# Building a Minibinder Around a Tryptophan

Let's begin with a tryptophan. Its broad aromatic ring sat on a helical face of our target, the archaeal UPF0147 protein MMALV_00410, and facing it was a helical minibinder of 63 residues. Every structure and binding effect described here was computed rather than measured.

Here is the target: MADKIKQIADAMDMLAEDTSVPRNIRKGATDAKARLLDTKDAMDVRCAGAINILDDLANDPNIPLQARTLIWQIISQLETVAKGN

And here is the starting binder: SAERRISQMLDDFEQFLDRGDIENARIVANALPNFAKDASPEAIERLRKLMERYRALVEKEQQ

Predicted starting complex, target first:
């Protein structure tokens, strides 16, 4: 589980650091990572918060295809982690 | 929802294949297997058929 969280956080970093991606989406990825790593909440709450942020980014009409597919992959992984608590 | 995301990806994949857009089809084709665990049997069958079209298109381009 810890390895899975690190893999997800690394994927969020890849999105946040990709300068071909619009700035608002890169910032959203950073915010989602911070939400996921906020240990003050239970894992399912952290995952749900991160998913909510990412879902808003995926609905941005200007989102590049590659960024949206990566976001959806991250959401799928977060859903798996949330269920595996 | 996972079902909606998968359906949209399959719609996108089909449109790219219909237009011969290999670059974007490859992006979706590489991402789609990560979603197979959440896909309905109907979505899996649709994915299989679209992947056959994709591979044929890729093989044609390599000639």
């Amino acid at each position: 589980m810890a390895d899975k969280i690190k893999q997800i956080a690394d994927a969020m970093d890849m999105l946040a650091e990709d300068t071909s991606v619009p700035r608002n989406i890169r910032k959203g990825a950073t915010d989602a990572k911070a939400r996921l790593l906020d240990t003050k909440d239970a894992m399912d709450v952290r995952c749900a918060g991160a998913i909510n942020i990412l879902d808003d980014l995926a609905n941005d009409p200007n989102i590049p295809l590659q960024a949206r597919t990566l976001i959806w992959q991250i959401i799928s992984q977060l859903e798996t982690v949330a269920k595996g608590n | 929802s996972a079902e909606r995301r998968i359906s949209q990806m399959l719609d996108d994949f089909e449109q790219f294949l219909d237009r011969g857009d290999i670059e974007n089809a490859r992006i979706v084709a590489n991402a789609l297997p990560n979603f197979a665990k959440d896909a309905s049997p109907e979505a899996i069958e649709r994915l299989r058929k679209l992947m056959e079209r994709y591979r044929a298109l890729v093989e044609k381009e390599q000639q």

Each variant was made from the best design so far, which we'll call the parent. Mutations were always in the binder, and they were carried forward only when a variant became the new parent.

## The L65 patch and the acidic edge

We start with N24→L, in the binder's second helix, where asparagine had rested against the target's L65. The variant was a better predicted binder and became the parent. Leucine lay against target Q66, and the whole binder shifted. Its I27 and V28 gave up their original contacts, while R5 gained a salt bridge to target D55, Q8 reached target R68, and D12 reached L65. The benefit may have come as much from this reseating as from the leucine itself.

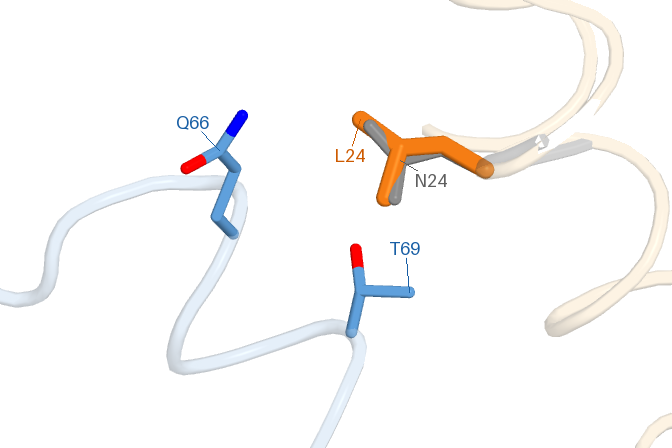
N24→L near target Q66 and T69, with the old binder overlaid on the new pose, the old side chain gray, the new one orange and target residues blue. In every panel, a dashed line is a polar contact in that particular model; the text follows the consensus of the predictions, so the two can differ.

Next came E3→S, F16→Y and I44→L. Only F16 had steady partners, the target's L65 and T69. The predicted effect was strongly negative, and the model could not place the binder reliably. Tyrosine's hydroxyl may have suited this largely nonpolar contact poorly, though we can't separate the three mutations.

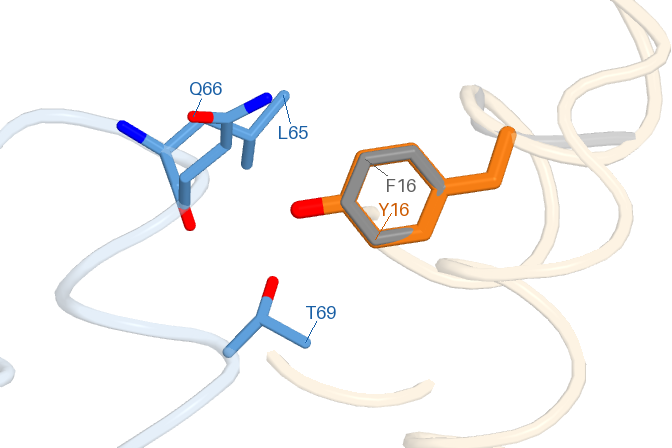
F16→Y, overlaid on the parent's pose, beside target L65, Q66 and T69.

Now consider R5→E, F35→E and K37→L. R5 had paired with target D55 and lain along W72 and I75, F35 had covered target I75 and S76, and K37 had sat near the like-charged target K83. By the model, this variant was far less likely to bind. No dependable complex emerged, plausibly because two new negative charges faced an acidic edge while a salt bridge and an aromatic contact were removed.

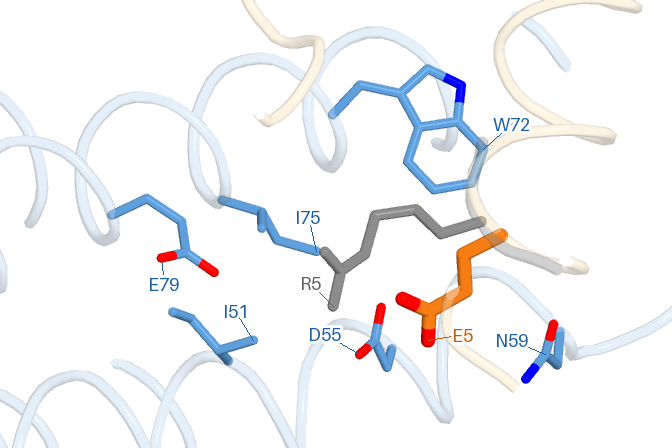
R5→E, overlaid on the parent's pose, with target D55, W72, I75 and E79.

D11→K, D38→Q and M51→R changed one residue in each helix, none with a lasting target contact. The predicted effect was positive, and all three were carried forward. Q38 just grazed target E79, while K11 and R51 found no steady partner. Removing negative charge near the acidic edge may have helped, but the contacts explain little.

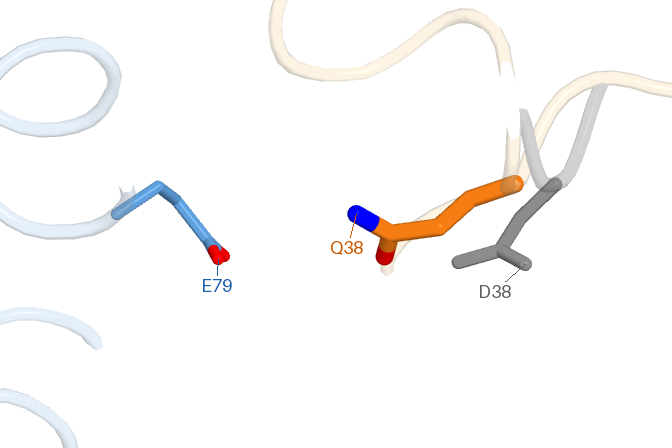
D38→Q beside target E79.

## The second helix, from target T69 to S76

The next variant combined V28→S, N34→S and L47→F. V28 had brushed target T69 and W72, N34 had hydrogen-bonded to target S76 and T80, and L47 had been outside the interface. It was a much poorer predicted binder, with no settled pose. Serine may have been too short to keep N34's bonds, though either other mutation could have disturbed the fold.

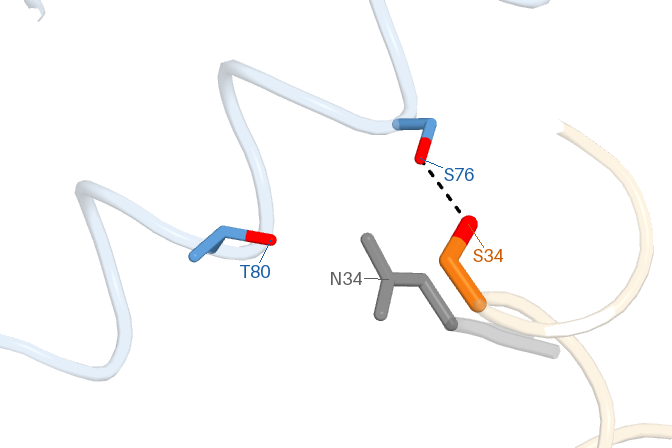
N34→S beside target S76 and T80.

What about A31→V alone? The alanine's backbone had formed a hydrogen bond to target S76. The variant was far less likely to bind, by the model. Valine reached target W72 and Q73, but binder D12 traded its hydrogen bond to W72 for packing, F16 left target T69, and N34 lost its bond to the S76 backbone. In this parent, the extra bulk apparently disturbed contacts on both helices.

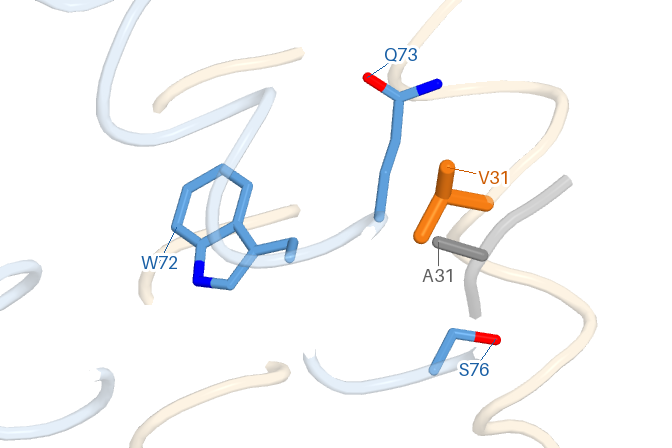
A31→V with target W72, Q73 and S76.

A31→V was then joined by A29→K and E61→A. Of the old residues, only A31 had engaged the target, at S76. The predicted effect was large and negative. Valine again met W72 and Q73, while F16 lost T69 and N34 lost bonds to the target's S76 backbone and T80. K29 and A61 made no steady contacts, so the same crowding seems likely.

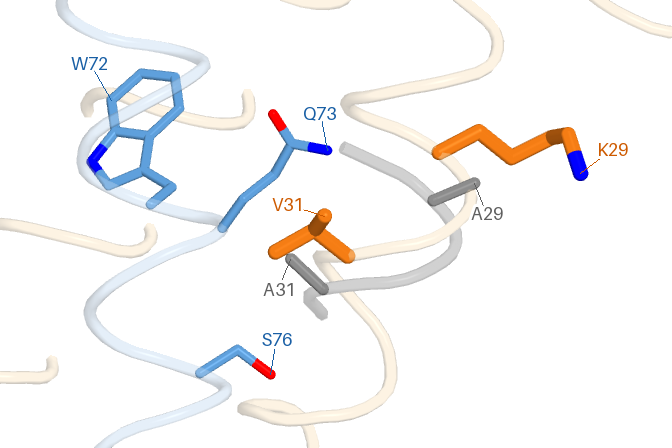
A31→V and A29→K, shown with target W72, Q73 and S76.

Then came I27→P, V28→S and A31→V. I27 had leaned on target T69 and Q73, beside V28's light contacts and A31's bond to S76. This was a far poorer predicted binder, and its placement was uncertain. Three changes so close together may have unsettled the second helix, but we can't assign blame from this variant.

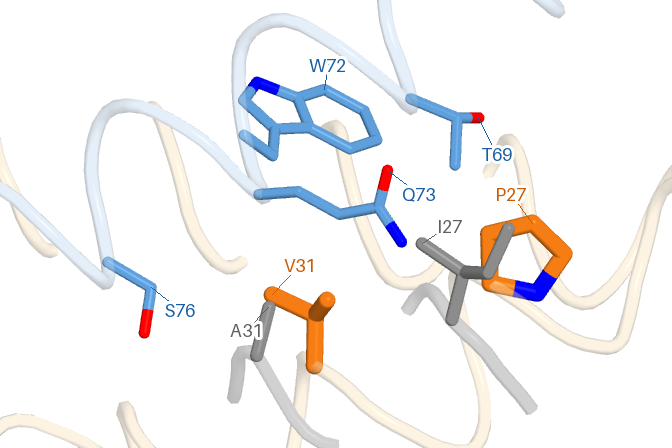
A31→V and I27→P with target T69, W72, Q73 and S76.

Another variant joined I27→P to I44→L and K49→P, altering the contact with T69 and Q73 and two third-helix positions away from the target. The model made it much less likely to bind and offered no reliable complex. Proline cannot donate a backbone hydrogen bond, so introducing it into two helices may have strained the fold.

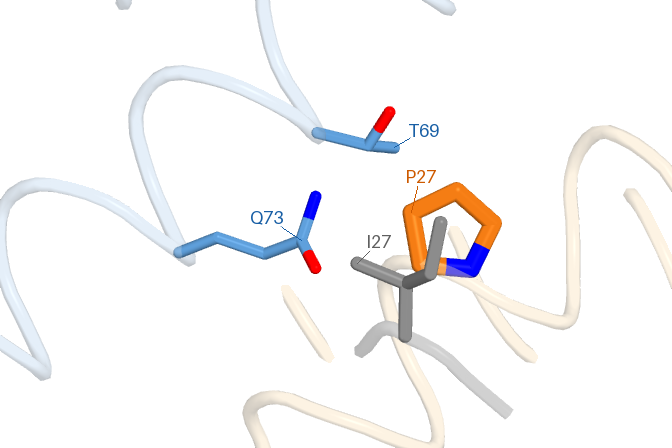
I27→P beside target T69 and Q73.

## Around target R68 and W72

Turn to the first helix and D12→K. The aspartate had touched target L65, formed a salt bridge with R68 and hydrogen-bonded to W72. The predicted effect was severely negative, leaving no clear pose. Lysine probably turned attraction to R68 into repulsion, and it could not accept a hydrogen bond from the tryptophan ring.

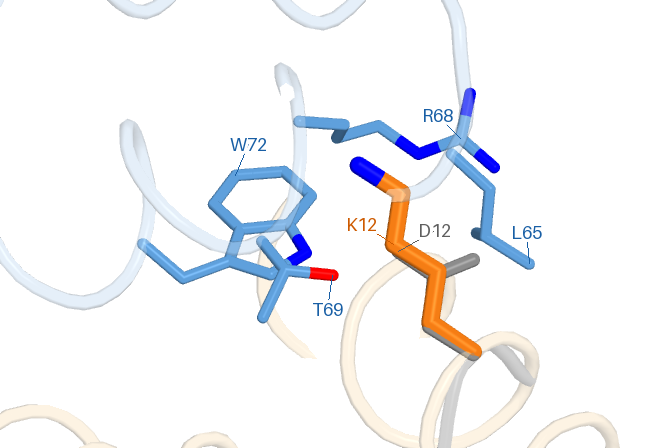
D12→K, overlaid on the parent's pose, with target L65, R68, T69 and W72.

I27→P, V28→S and L47→F replaced two neighbors of target T69 and a third-helix leucine with no target partner. The result was a much poorer predicted binder that the model could not seat with confidence. Packing within the binder may have suffered, although there were no new contacts to check.

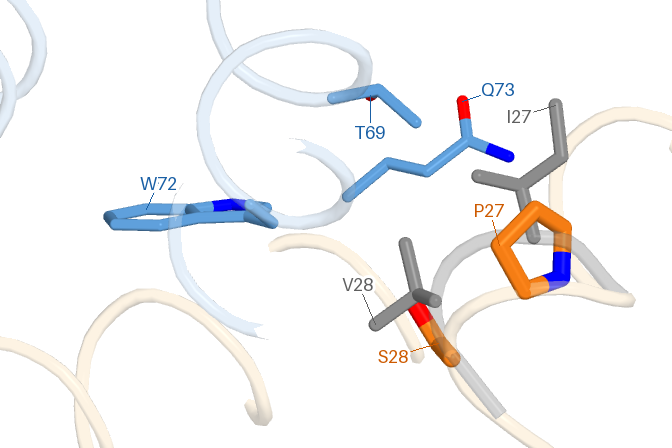
I27→P and V28→S, overlaid on the parent's pose, with target T69, W72 and Q73.

Now take S1→E, Q8→R and Q15→M. S1 had been free of the target, Q8 had lain against target R68 and W72, and Q15 against L65. By the model, binding became far less likely. R8 kept W72 and hydrogen-bonded to target N59, and M15 kept L65, but E1 sat close to target D55 and binder D12 lost L65. Repulsion at D55, and perhaps between R8 and R68, may have outweighed the new bond.

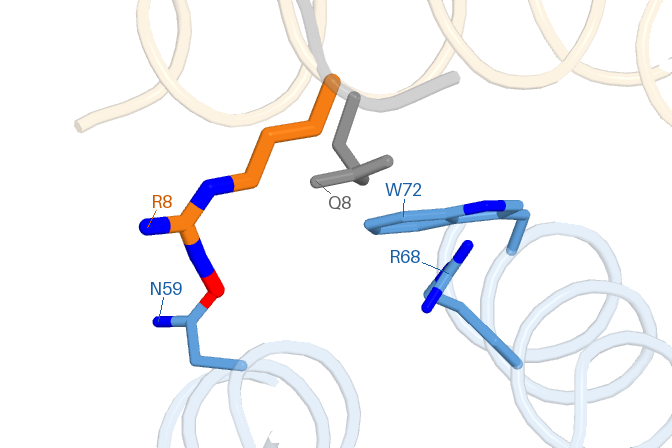
Q8→R with target N59, R68 and W72.

M9→E, Q15→V and F16→M followed. M9 had pressed on target W72, Q15 on L65, and F16 on both L65 and T69. The predicted effect was heavily negative, with no trustworthy pose. Burying a charge against tryptophan is a plausible cause, as is losing the phenylalanine ring.

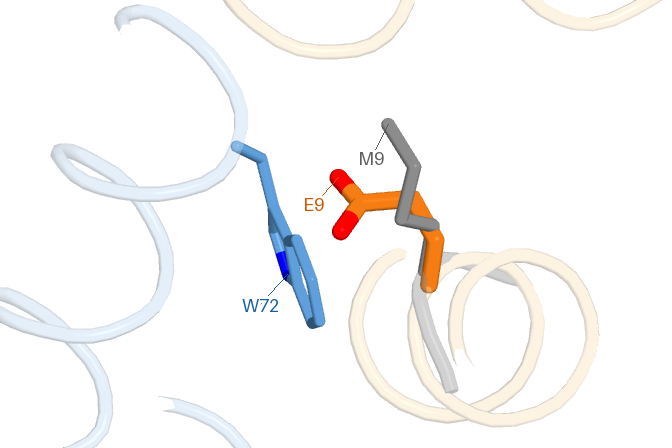
M9→E, overlaid on the parent's pose, beside target W72.

Next were R5→L, I27→Y and F35→H. In this parent, R5 bridged target D55 and E79 while touching W72 and I75. I27 met target T69 and Q73, and F35 covered I75, S76 and E79. The variant was a far poorer predicted binder and lacked a well-defined position. Leucine could not replace arginine's salt bridges, which probably mattered, though the bulkier tyrosine and more polar histidine may have contributed.

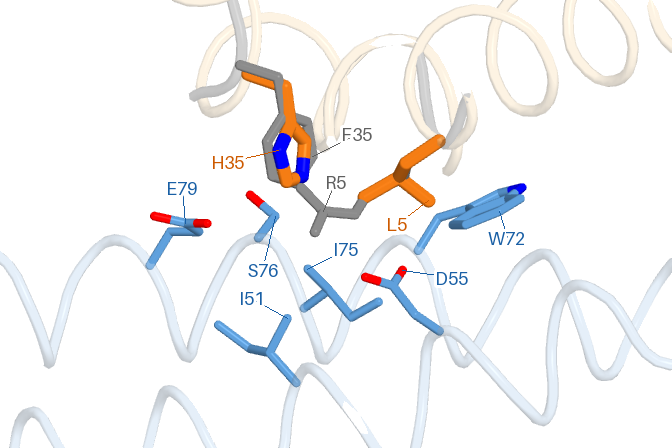
R5→L and F35→H, overlaid on the parent's pose, with target D55, W72, I75, S76 and E79.

## Facing target T69 and Q73

V28→S, by itself, replaced a valine that had only skimmed target T69 and W72. The variant was much less likely to bind, by the model, and no convincing complex formed. Such faint contacts hardly explain that, so valine may have supported the binder's own core. This mutation could also account for the three earlier variants that carried it.

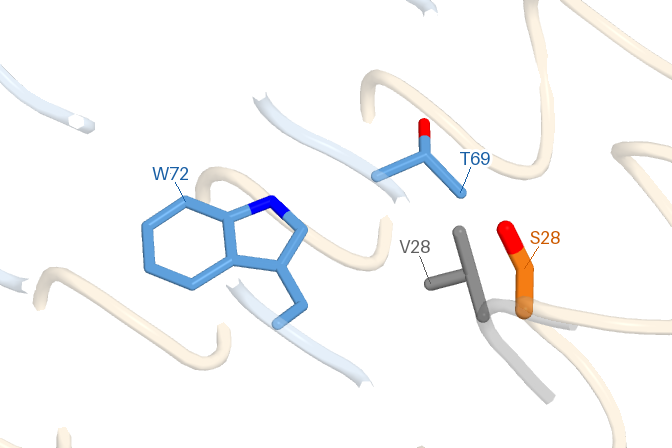
V28→S beside target T69 and W72.

In A31→V, P33→L and E61→A, the only existing contact involved was A31's backbone bond to target S76. The predicted effect was strongly negative. V31 met target W72 and Q73, and binder D12 and V28 settled against W72. However, D12's hydrogen bond to that ring disappeared, R5 left I75, and F16 left T69. The added packing apparently did not repay those losses.

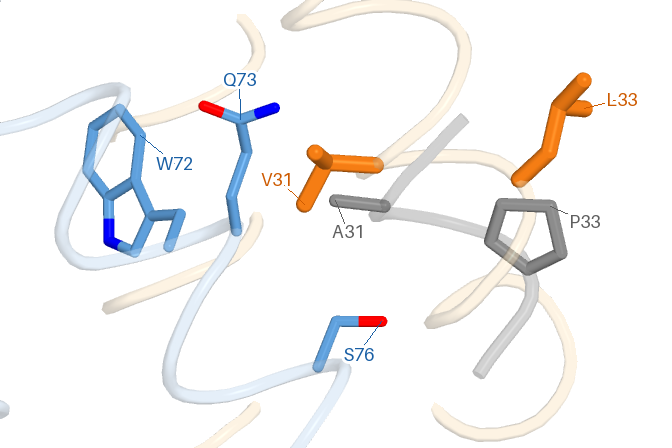
A31→V and P33→L, shown with target W72, Q73 and S76.

I27→P, A31→V and E61→A involved that same bond to S76, along with I27's contacts with target T69 and Q73. This variant was more likely to bind, by the model, and became the parent. P27 kept only T69, while V31 took up W72 and Q73. Binder V28 closed on T69, and Q38 hydrogen-bonded to target E79. D12 again swapped its W72 hydrogen bond for packing, and both D12 and Q15 left L65.

The other two mutations had twice appeared together in much poorer predicted binders, so the compact proline may have made room for valine near Q73. That remains an inference, because I27→P was never tried alone.

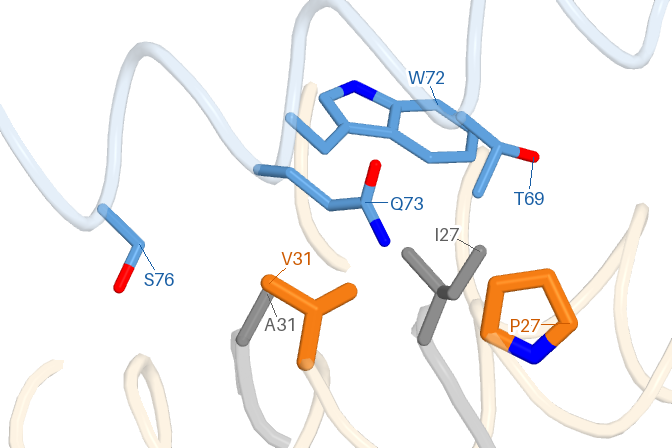
A31→V and I27→P with target T69, W72, Q73 and S76.

V31→A then removed the valine lying against target W72 and Q73. It gave a far poorer predicted binder, with alanine making only a glancing contact at target S76. So the valine that had been costly in the earlier parent was valuable in this one, probably because it now filled space against the tryptophan without crowding.

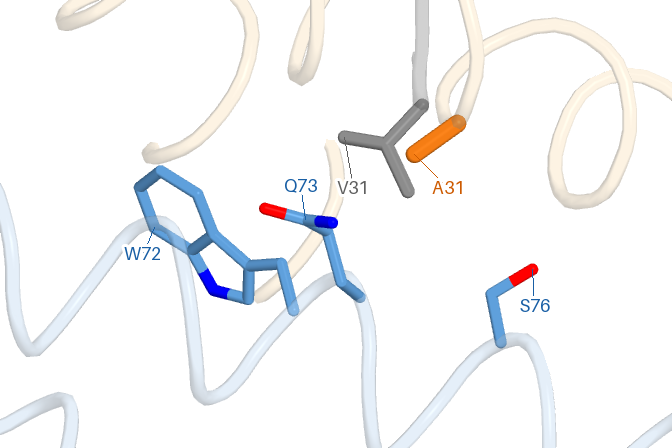
V31→A with target W72, Q73 and S76.

## The whole interface

The best design overall carried D11→K, N24→L, I27→P, A31→V, D38→Q, M51→R and E61→A. It was a far better predicted binder than the starting design, with a confidently modelled interface.

Here is its sequence: SAERRISQMLKDFEQFLDRGDIELARPVANVLPNFAKQASPEAIERLRKLRERYRALVEKAQQ

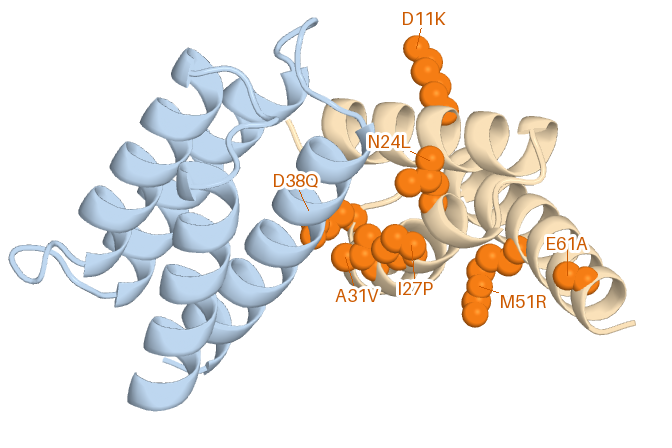
The final complex, with the target pale blue, the binder pale orange and side chains changed from the start as orange spheres.

So what did this target want? The predictions favored enclosing its W72 with the binder's nonpolar M9 and V31, helped by R5, Q8 and D12. They favored complementary charges on either side: arginine at binder position 5 for target D55 and E79, and aspartate at 12 for target R68. Farther out, the preferred design placed phenylalanines at 16 and 35 against target L65 and I75, and leucine at 24 against Q66. Its neutral amides at 34 and 38 hydrogen-bonded to target S76 and E79.

The predictions disfavored lysine at 12 and serine at 28 and, less certainly, acidic residues at 1, 5, 9 and 35. Along target T69 and Q73, they favored compact nonpolar side chains chosen as a set: proline at 27, valine at 28 and valine at 31, avoiding valine at 31 while isoleucine remained at 27.